# Designing a minibinder, one side chain at a time

The target is an FeS cluster biogenesis domain-containing protein from Lactobacillaceae.

Target sequence: MELEIDAAVQAKLLSKLGPDKRVLLSYNDGVGPYSHHGLIALQVDFQIVIIAADMPMTDYEASLTTNLGTWYVKGYSTSLLDERMRLTLNTTYGTIQLSGNEMIDDNVEIVDASHNV

Starting binder sequence: QSYAEMLRSRIARIHRIRRRAAPSGPIREAGERIYRYVEENPDLSDEELEQAVYGLAALTREALMQ

Co-folded model of the target and the binder:
């Protein structure tokens, strides 16, 4: 399972990345340590979540091979994903799009959780 | 952008993800009915749109937990 990250998307990530960080492609459904809870309707999308390397990886047991290193995903969310995927920037809206054989999510957010308490 | 327009945008996003979670069967059919009803009715209240969002999200969760 592979993810190609376009240069425009890389530019949005570079200041947040580092050797002490891990990156999740997180299906935000209220399950696990980095999903929001309790809100009707606003919890069903993908997010790029940046965590510190010592933060928990509960529920993120599967991995993606990317051109920015290994990223992690919830195991059950792999059924929503394709073998080859791409992150691209929508230049009209400045939004990140996740696609595989077709569009998966047209507004993927970056969440820096590496400093949460 | 109005609250109703935001909810309709969320409905389209959730419907796309639900189709991937349940590409066939009763969960797929239930989601298509919700989406079609919303698409065919431009005058739905905010509360009706919220229920559609909730319904599609619940179907997606059901499909992923099977």
């Amino acid at each position: 399972m592979e993810l190609e990250i376009d240069a425009a998307v890389q530019a949005k990530l570079l200041s947040k990345l580092g050797p002490d960080k891990r990156v999740l492609l997180s299906y935000n459904d209220g399950v696990g340590p980095y999903s929001h809870h309790g809100l009707i309707a606003l919890q069903v999308d993908f997010q790029i979540v940046i965590i510190a390397a010592d933060m928990p990886m509960t529920d993120y047991e599967a991995s993606l091979t990317t051109n920015l290193g290994t990223w992690y995903v919830k195991g059950y969310s792999t059924s929503l994903l394709d073998e080859r995927m791409r992150l691209t920037l929508n230049t009209t809206y400045g939004t990140i799009q996740l696609s595989g054989n077709e569009m998966i999510d047209d507004n993927v957010e970056i969440v820096d959780a590496s400093h949460n308490v | 952008q109005s609250y109703a327009e935001m909810l309709r945008s969320r409905i389209a996003r959730i419907h796309r993800i639900r189709r991937r979670a349940a590409p066939s069967g009763p969960i797929r059919e239930a989601g298509e009915r919700i989406y079609r009803y919303v698409e065919e009715n431009p005058d739905l209240s905010d509360e009706e749109l919220e229920q559609a969002v909730y319904g599609l999200a619940a179907l997606t969760r059901e499909a992923l937990m099977q």

All structures, and all effects on binding, are computed rather than measured.

## Mutant 1: R10Y

Should we expect R10Y to leave binding intact, or alter it?

Prediction: Leave it about intact. In the binder's first helix, Arg10 forms a salt bridge with target Asp45, rests against Leu42 and hydrogen-bonds to its backbone. Tyrosine gives up the salt bridge but keeps the Leu42 contacts, adding packing against target Gln43 and Val44 and a hydrogen bond to the Val44 backbone. Gains and losses seem to cancel, and the starting binder remains the parent sequence.

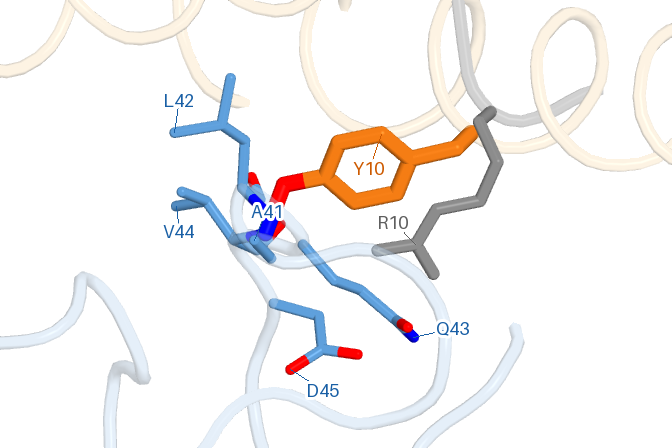
R10Y, with the old side chain in gray, the new one in orange, and target residues Ala41 through Asp45 in blue. Throughout, dashed lines are the polar contacts of just the one model drawn; a bond that most other predictions lack is treated as absent in the text.

## Mutant 2: I14Y

Should I14Y be considered a gain-of-binding change?

Prediction: No, a large loss is expected. Binder Ile14, in the first helix, lies against target Val44, pairing compact hydrophobic side chains. With tyrosine, the binder cannot be placed reliably on the target. The long, polar-tipped ring may not fit here, and Ile14 stays.

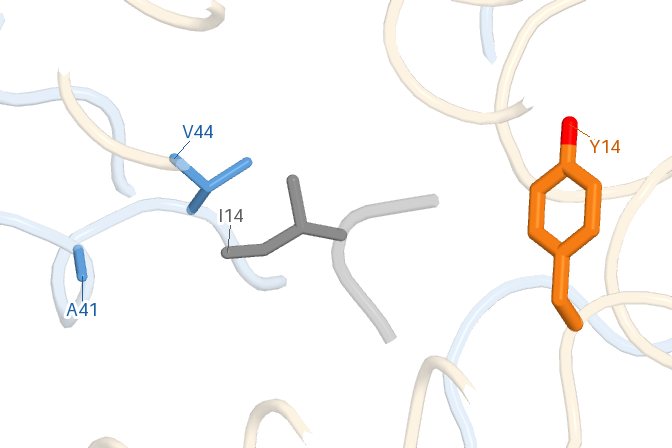
I14Y laid onto the parent's pose, near target Ala41 and Val44.

## Mutant 3: I17F

Relative to the parent sequence, would I17F raise or lower binding?

Prediction: Raise it, most likely. Binder Ile17, in the first helix, touches target Tyr27 and Leu80. Phenylalanine still meets Tyr27 and also reaches target Val44, Asp45, Phe46, Ile104 and Asp105, suggesting that its ring fills a largely hydrophobic hollow more completely. Meanwhile, binder Arg10 trades its salt bridge to target Asp45 for packing and a hydrogen bond with Gln43. I17F joins the parent sequence.

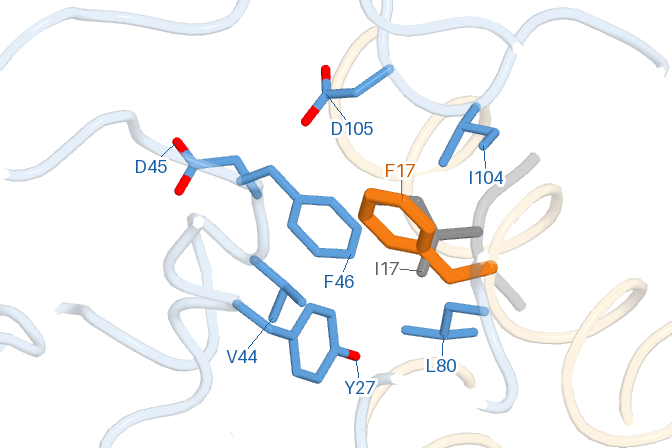
I17F among target Tyr27, Val44, Phe46, Leu80 and Ile104.

## Mutant 4: R20H

What does R20H do to the interaction with the target?

Prediction: It greatly loosens the modelled interaction. From the first helix, binder Arg20 lies along target Leu80 and Ile104, hydrogen-bonds to the Leu80 backbone and pairs with Asp82. The mutant has no dependable bound arrangement. Histidine, shorter and mostly uncharged, probably cannot both cover the hydrophobic surface and satisfy the acid. Arg20 is kept.

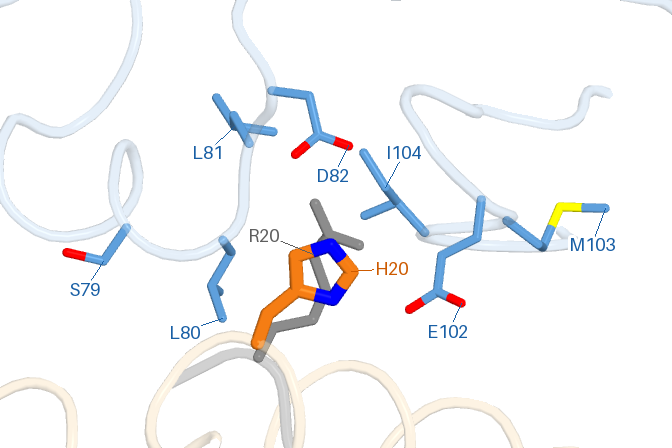
R20H beside target Leu80, Asp82, Glu102 and Ile104.

## Mutant 5: R13E

Does R13E retain, exceed or fall short of the binding of the parent sequence?

Prediction: It is expected to fall short. Binder Arg13, in the first helix, leans on target Asp45 and forms salt bridges with Asp105 and Asp106. Glutamate loses these and brings a negative charge close to Asp106, so repulsion is a likely contributor. Elsewhere, binder Val53 gains contact with target Ala41, while binder Arg10 loses its hydrogen bond to Gln43 and binder Tyr54 leaves Leu42. The change is dropped.

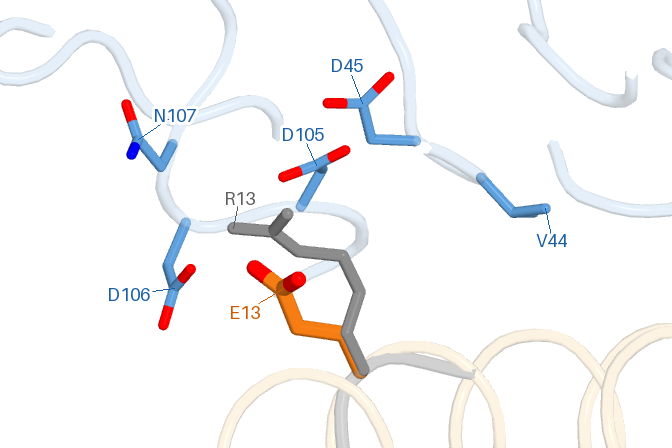
R13E with target Asp45, Asp105, Asp106 and Asn107.

## Mutant 6: I14Y

With Phe17 now in the binder, could you say whether I14Y is favorable for binding?

Prediction: No, it is computed to be strongly unfavorable. Binder Ile14's contact with target Val44 again gives way to a complex too uncertain to interpret. The result is the same with either residue at binder position 17, which points to a local problem with tyrosine. Ile14 remains.

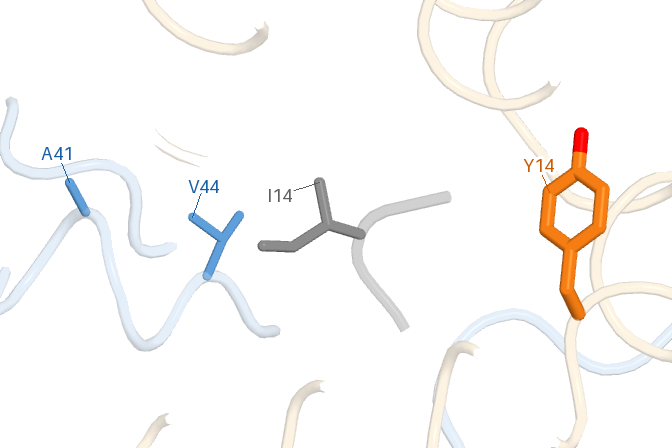
I14Y superimposed on the parent's pose, with target Ala41 and Val44.

## Mutant 7: A21Q

Should we expect A21Q to preserve binding, or alter it?

Prediction: Alter it, likely much for the worse. Binder Ala21, in the first helix, only grazes target Leu80, yet glutamine leaves no convincing bound structure. So light a contact does not explain the loss, though there may be little room for a longer side chain. Alanine is retained.

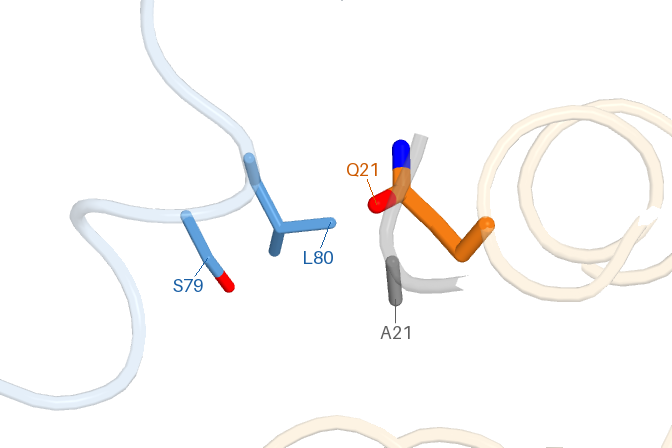
A21Q next to target Ser79 and Leu80.

## Mutant 8: R10N

Does R10N count as a gain-of-binding change?

Prediction: Yes, it gains predicted binding. Binder Arg10 touches target Leu42 and Gln43 and hydrogen-bonds to both. Asparagine instead sits against target Ile40 and Gln43 and bonds to the backbone of Leu42 and Val44. Binder Tyr3 and Leu7 also come to rest on target Ile40. A short amide suits exposed backbone and may let the first helix settle closer to this loop. R10N is carried forward.

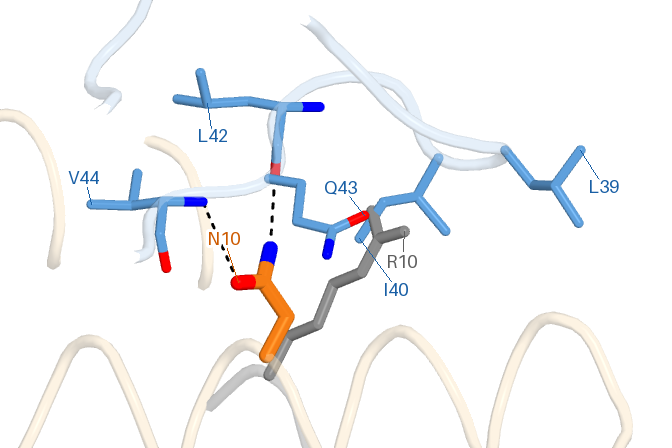
R10N facing target Ile40, Leu42, Gln43 and Val44.

## Mutant 9: Y54S

Would Y54S raise or lower binding relative to the parent sequence?

Prediction: Neither; binding would likely stay about the same. Tyr54, in the binder's third helix, rests on target Leu42, which serine merely brushes. The ring's packing apparently contributes little. The parent sequence keeps tyrosine.

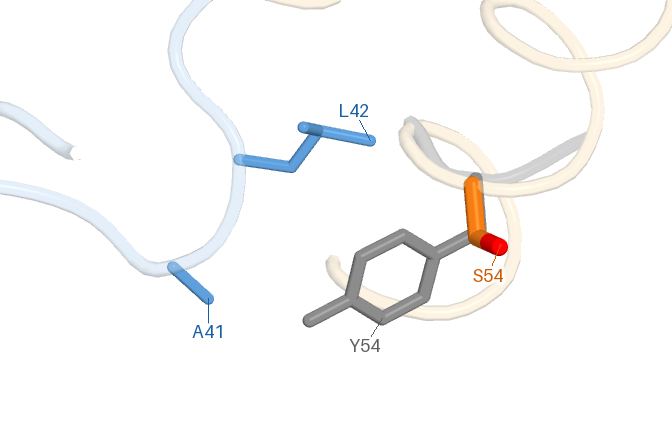
Y54S near target Ala41 and Leu42.

## Mutant 10: A21W

How does A21W affect the interaction with the target?

Prediction: It is expected to loosen it severely. Where binder Ala21 just reaches target Leu80, tryptophan leaves the binder without a credible placement. A polar and an aromatic replacement both fare badly, so size is the more plausible cause, whether the crowding is against the target or within the binder. Ala21 stays.

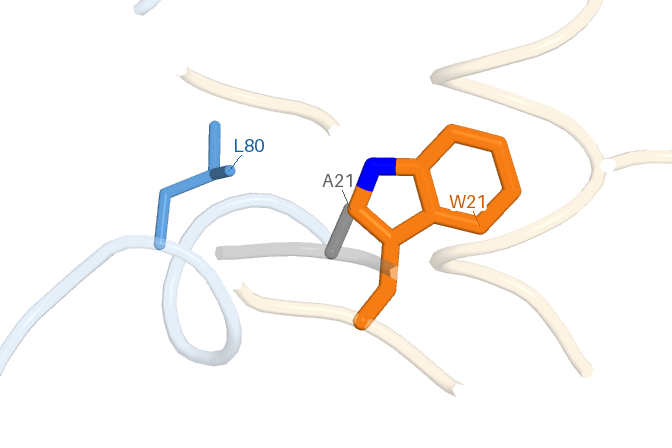
A21W beside target Leu80.

## Mutant 11: Y54M

Does Y54M match, exceed or fall short of the parent sequence in binding?

Prediction: It roughly matches the parent's computed binding. Binder Tyr54's packing against target Leu42 is replaced by glancing contact with Leu39 and Ile40, and binder Tyr3 and Leu7 come away from target Ile40. As with serine, position 54 appears tolerant. The change is not adopted.

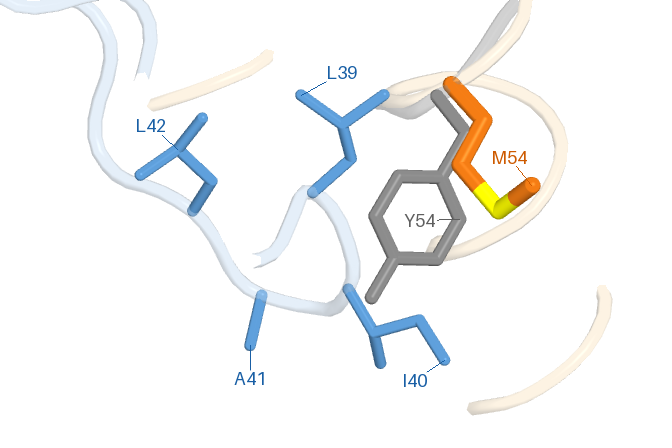
Y54M alongside target Leu39, Ile40, Ala41 and Leu42.

## Mutant 12: Y3F

Is Y3F a favorable change for binding the target?

Prediction: No, it is modelled as highly unfavorable. Tyr3, early in the binder's first helix, contacts target Ile40. Phenylalanine lacks only the hydroxyl, yet no trustworthy complex emerges. The contacts do not explain this, since either ring should be able to pack against isoleucine. Tyr3 is kept.

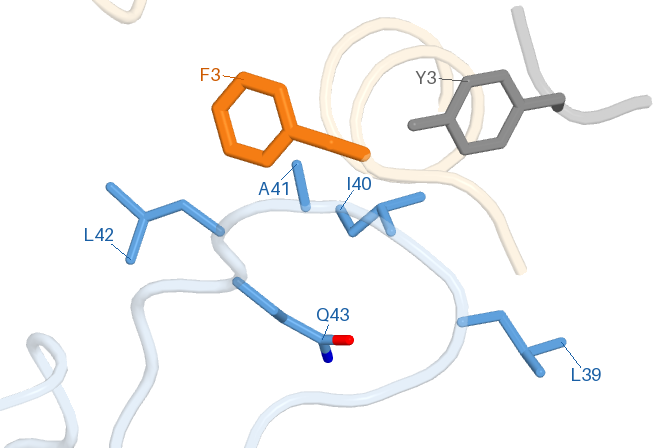
Y3F laid onto the parent's pose, near target residues Leu39 through Gln43.

## Mutant 13: L7D

Should L7D leave binding intact, or alter it?

Prediction: Alter it, with a steep drop expected. Binder Leu7, in the first helix, makes hydrophobic contact with target Ile40. With aspartate, the binding mode is unresolved. A charge may be costly against that nonpolar side chain, and aspartate could also weaken the helix. Leucine remains.

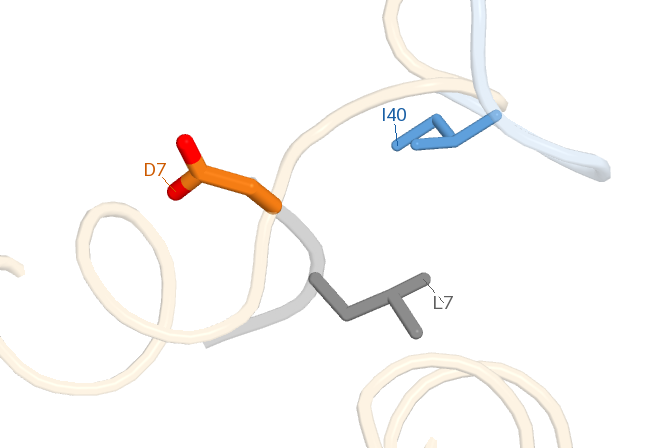
L7D superimposed on the parent's pose, beside target Ile40.

## Mutant 14: R61I

Should R61I be classed as a gain-of-binding change?

Prediction: No, it loses predicted binding. From the third helix, binder Arg61 forms a salt bridge with target Asp29 and hydrogen-bonds to its backbone. Isoleucine makes no lasting target contact, probably for lack of both reach and charge. Binder Glu50 gains packing against target Leu42, but binder Leu7 leaves target Ile40 and binder Asn10 loses its bond to the Val44 backbone. Arg61 is retained.

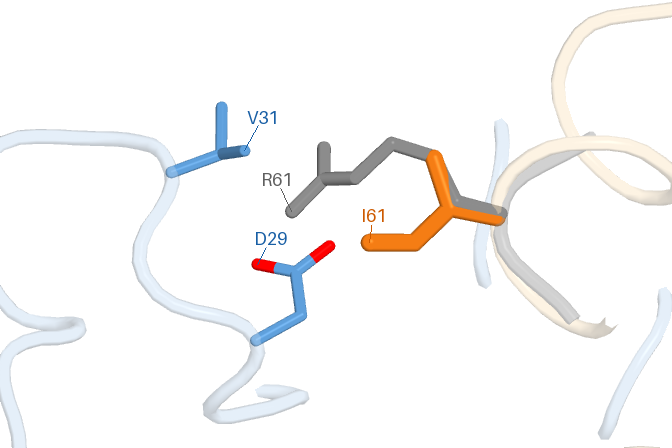
R61I with target Asp29 and Val31.

## Mutant 15: V53K

Compared with the parent sequence, would V53K raise or lower binding?

Prediction: It would be expected to raise it. Binder Val53, in the third helix, touches target Leu42. Lysine lies against target Ile40 and hydrogen-bonds to the backbone of Ile40 and Leu42. Binder Glu50 and Tyr54 also gain contact with Ile40, and Tyr54 with target Leu39. In exchange, binder Tyr3 and Leu7 leave Ile40, and binder Asn10 loses its bond to Leu42. The benefit plausibly comes from an amine reaching backbone carbonyls that valine cannot satisfy. V53K enters the parent sequence.

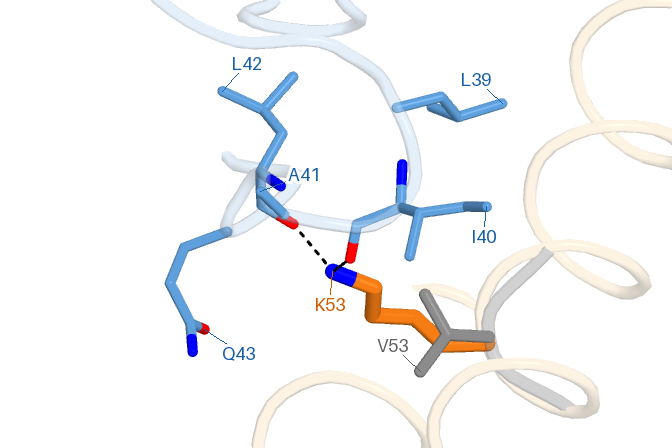
V53K facing target residues Leu39 through Gln43.

## Mutant 16: F17L

What does F17L do to the interaction?

Prediction: It sharply loosens the computed interaction. Binder Phe17 touches target Tyr27, Val44, Asp45, Phe46, Leu80, Ile104 and Asp105, whereas leucine meets only Phe46. Binder Arg16 loses its salt bridge to target Asp106, and target Ile40 loses the packing of binder Glu50 and the hydrogen bond from Lys53. New contacts from binder Tyr3, Met6 and Leu7 to target Leu39 or Ile40 do not compensate. The ring seems to seat the wider interface, and Phe17 stays.

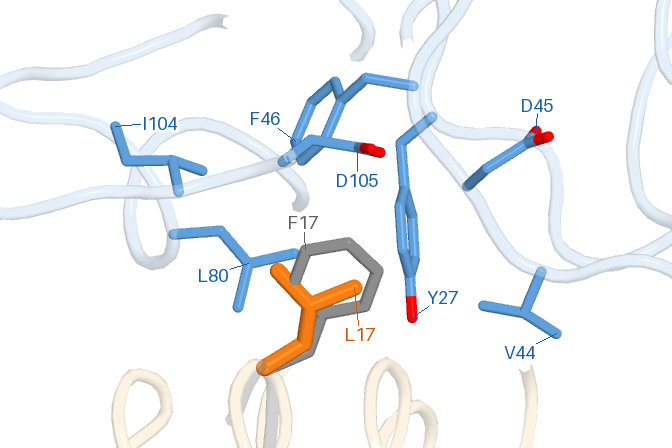
F17L among target Tyr27, Val44, Phe46, Leu80 and Ile104.

## What the predictions favor

The best design overall is mutant 15, which combines R10N, I17F and V53K and is predicted to bind far better than the starting binder.

Final sequence: QSYAEMLRSNIARIHRFRRRAAPSGPIREAGERIYRYVEENPDLSDEELEQAKYGLAALTREALMQ

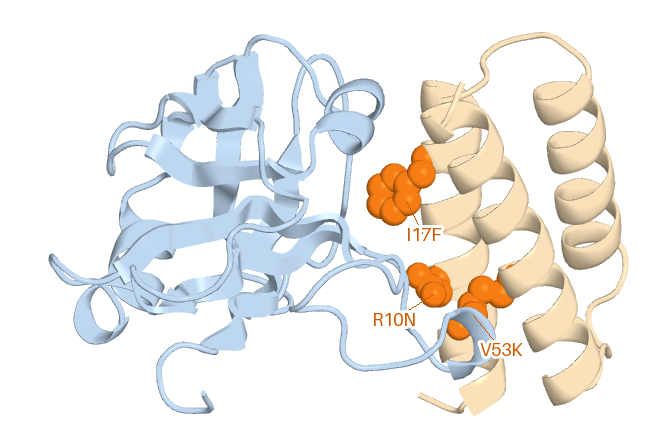
The final complex, with the target pale blue, the binder pale orange, and the side chains from R10N, I17F and V53K as orange spheres.

The predictions favor a hydrophobic center: phenylalanine at binder position 17 among target Tyr27, Phe46, Leu80 and Ile104, and a compact isoleucine at 14 against target Val44. Binder Leu64 and Met65 extend this packing to target Tyr76, though neither is varied here.

Around that center, they favor long, positive side chains facing the target's acids: binder Arg13 for Asp105 and Asp106, Arg20 for Asp82, and Arg61 for Asp29, with the untested Arg16 also meeting Asp106. The target backbone from Ile40 to Val44 is best served by hydrogen-bond donors such as binder Asn10 and Lys53. Binder position 54 tolerates tyrosine, serine or methionine.

In the binder, the predictions argue against acids at 7 or 13, tyrosine at 14, smaller aliphatic residues at 17, giving up arginine at 20 or 61, and bulk at 21. They also favor keeping Tyr3, for reasons the contacts leave open.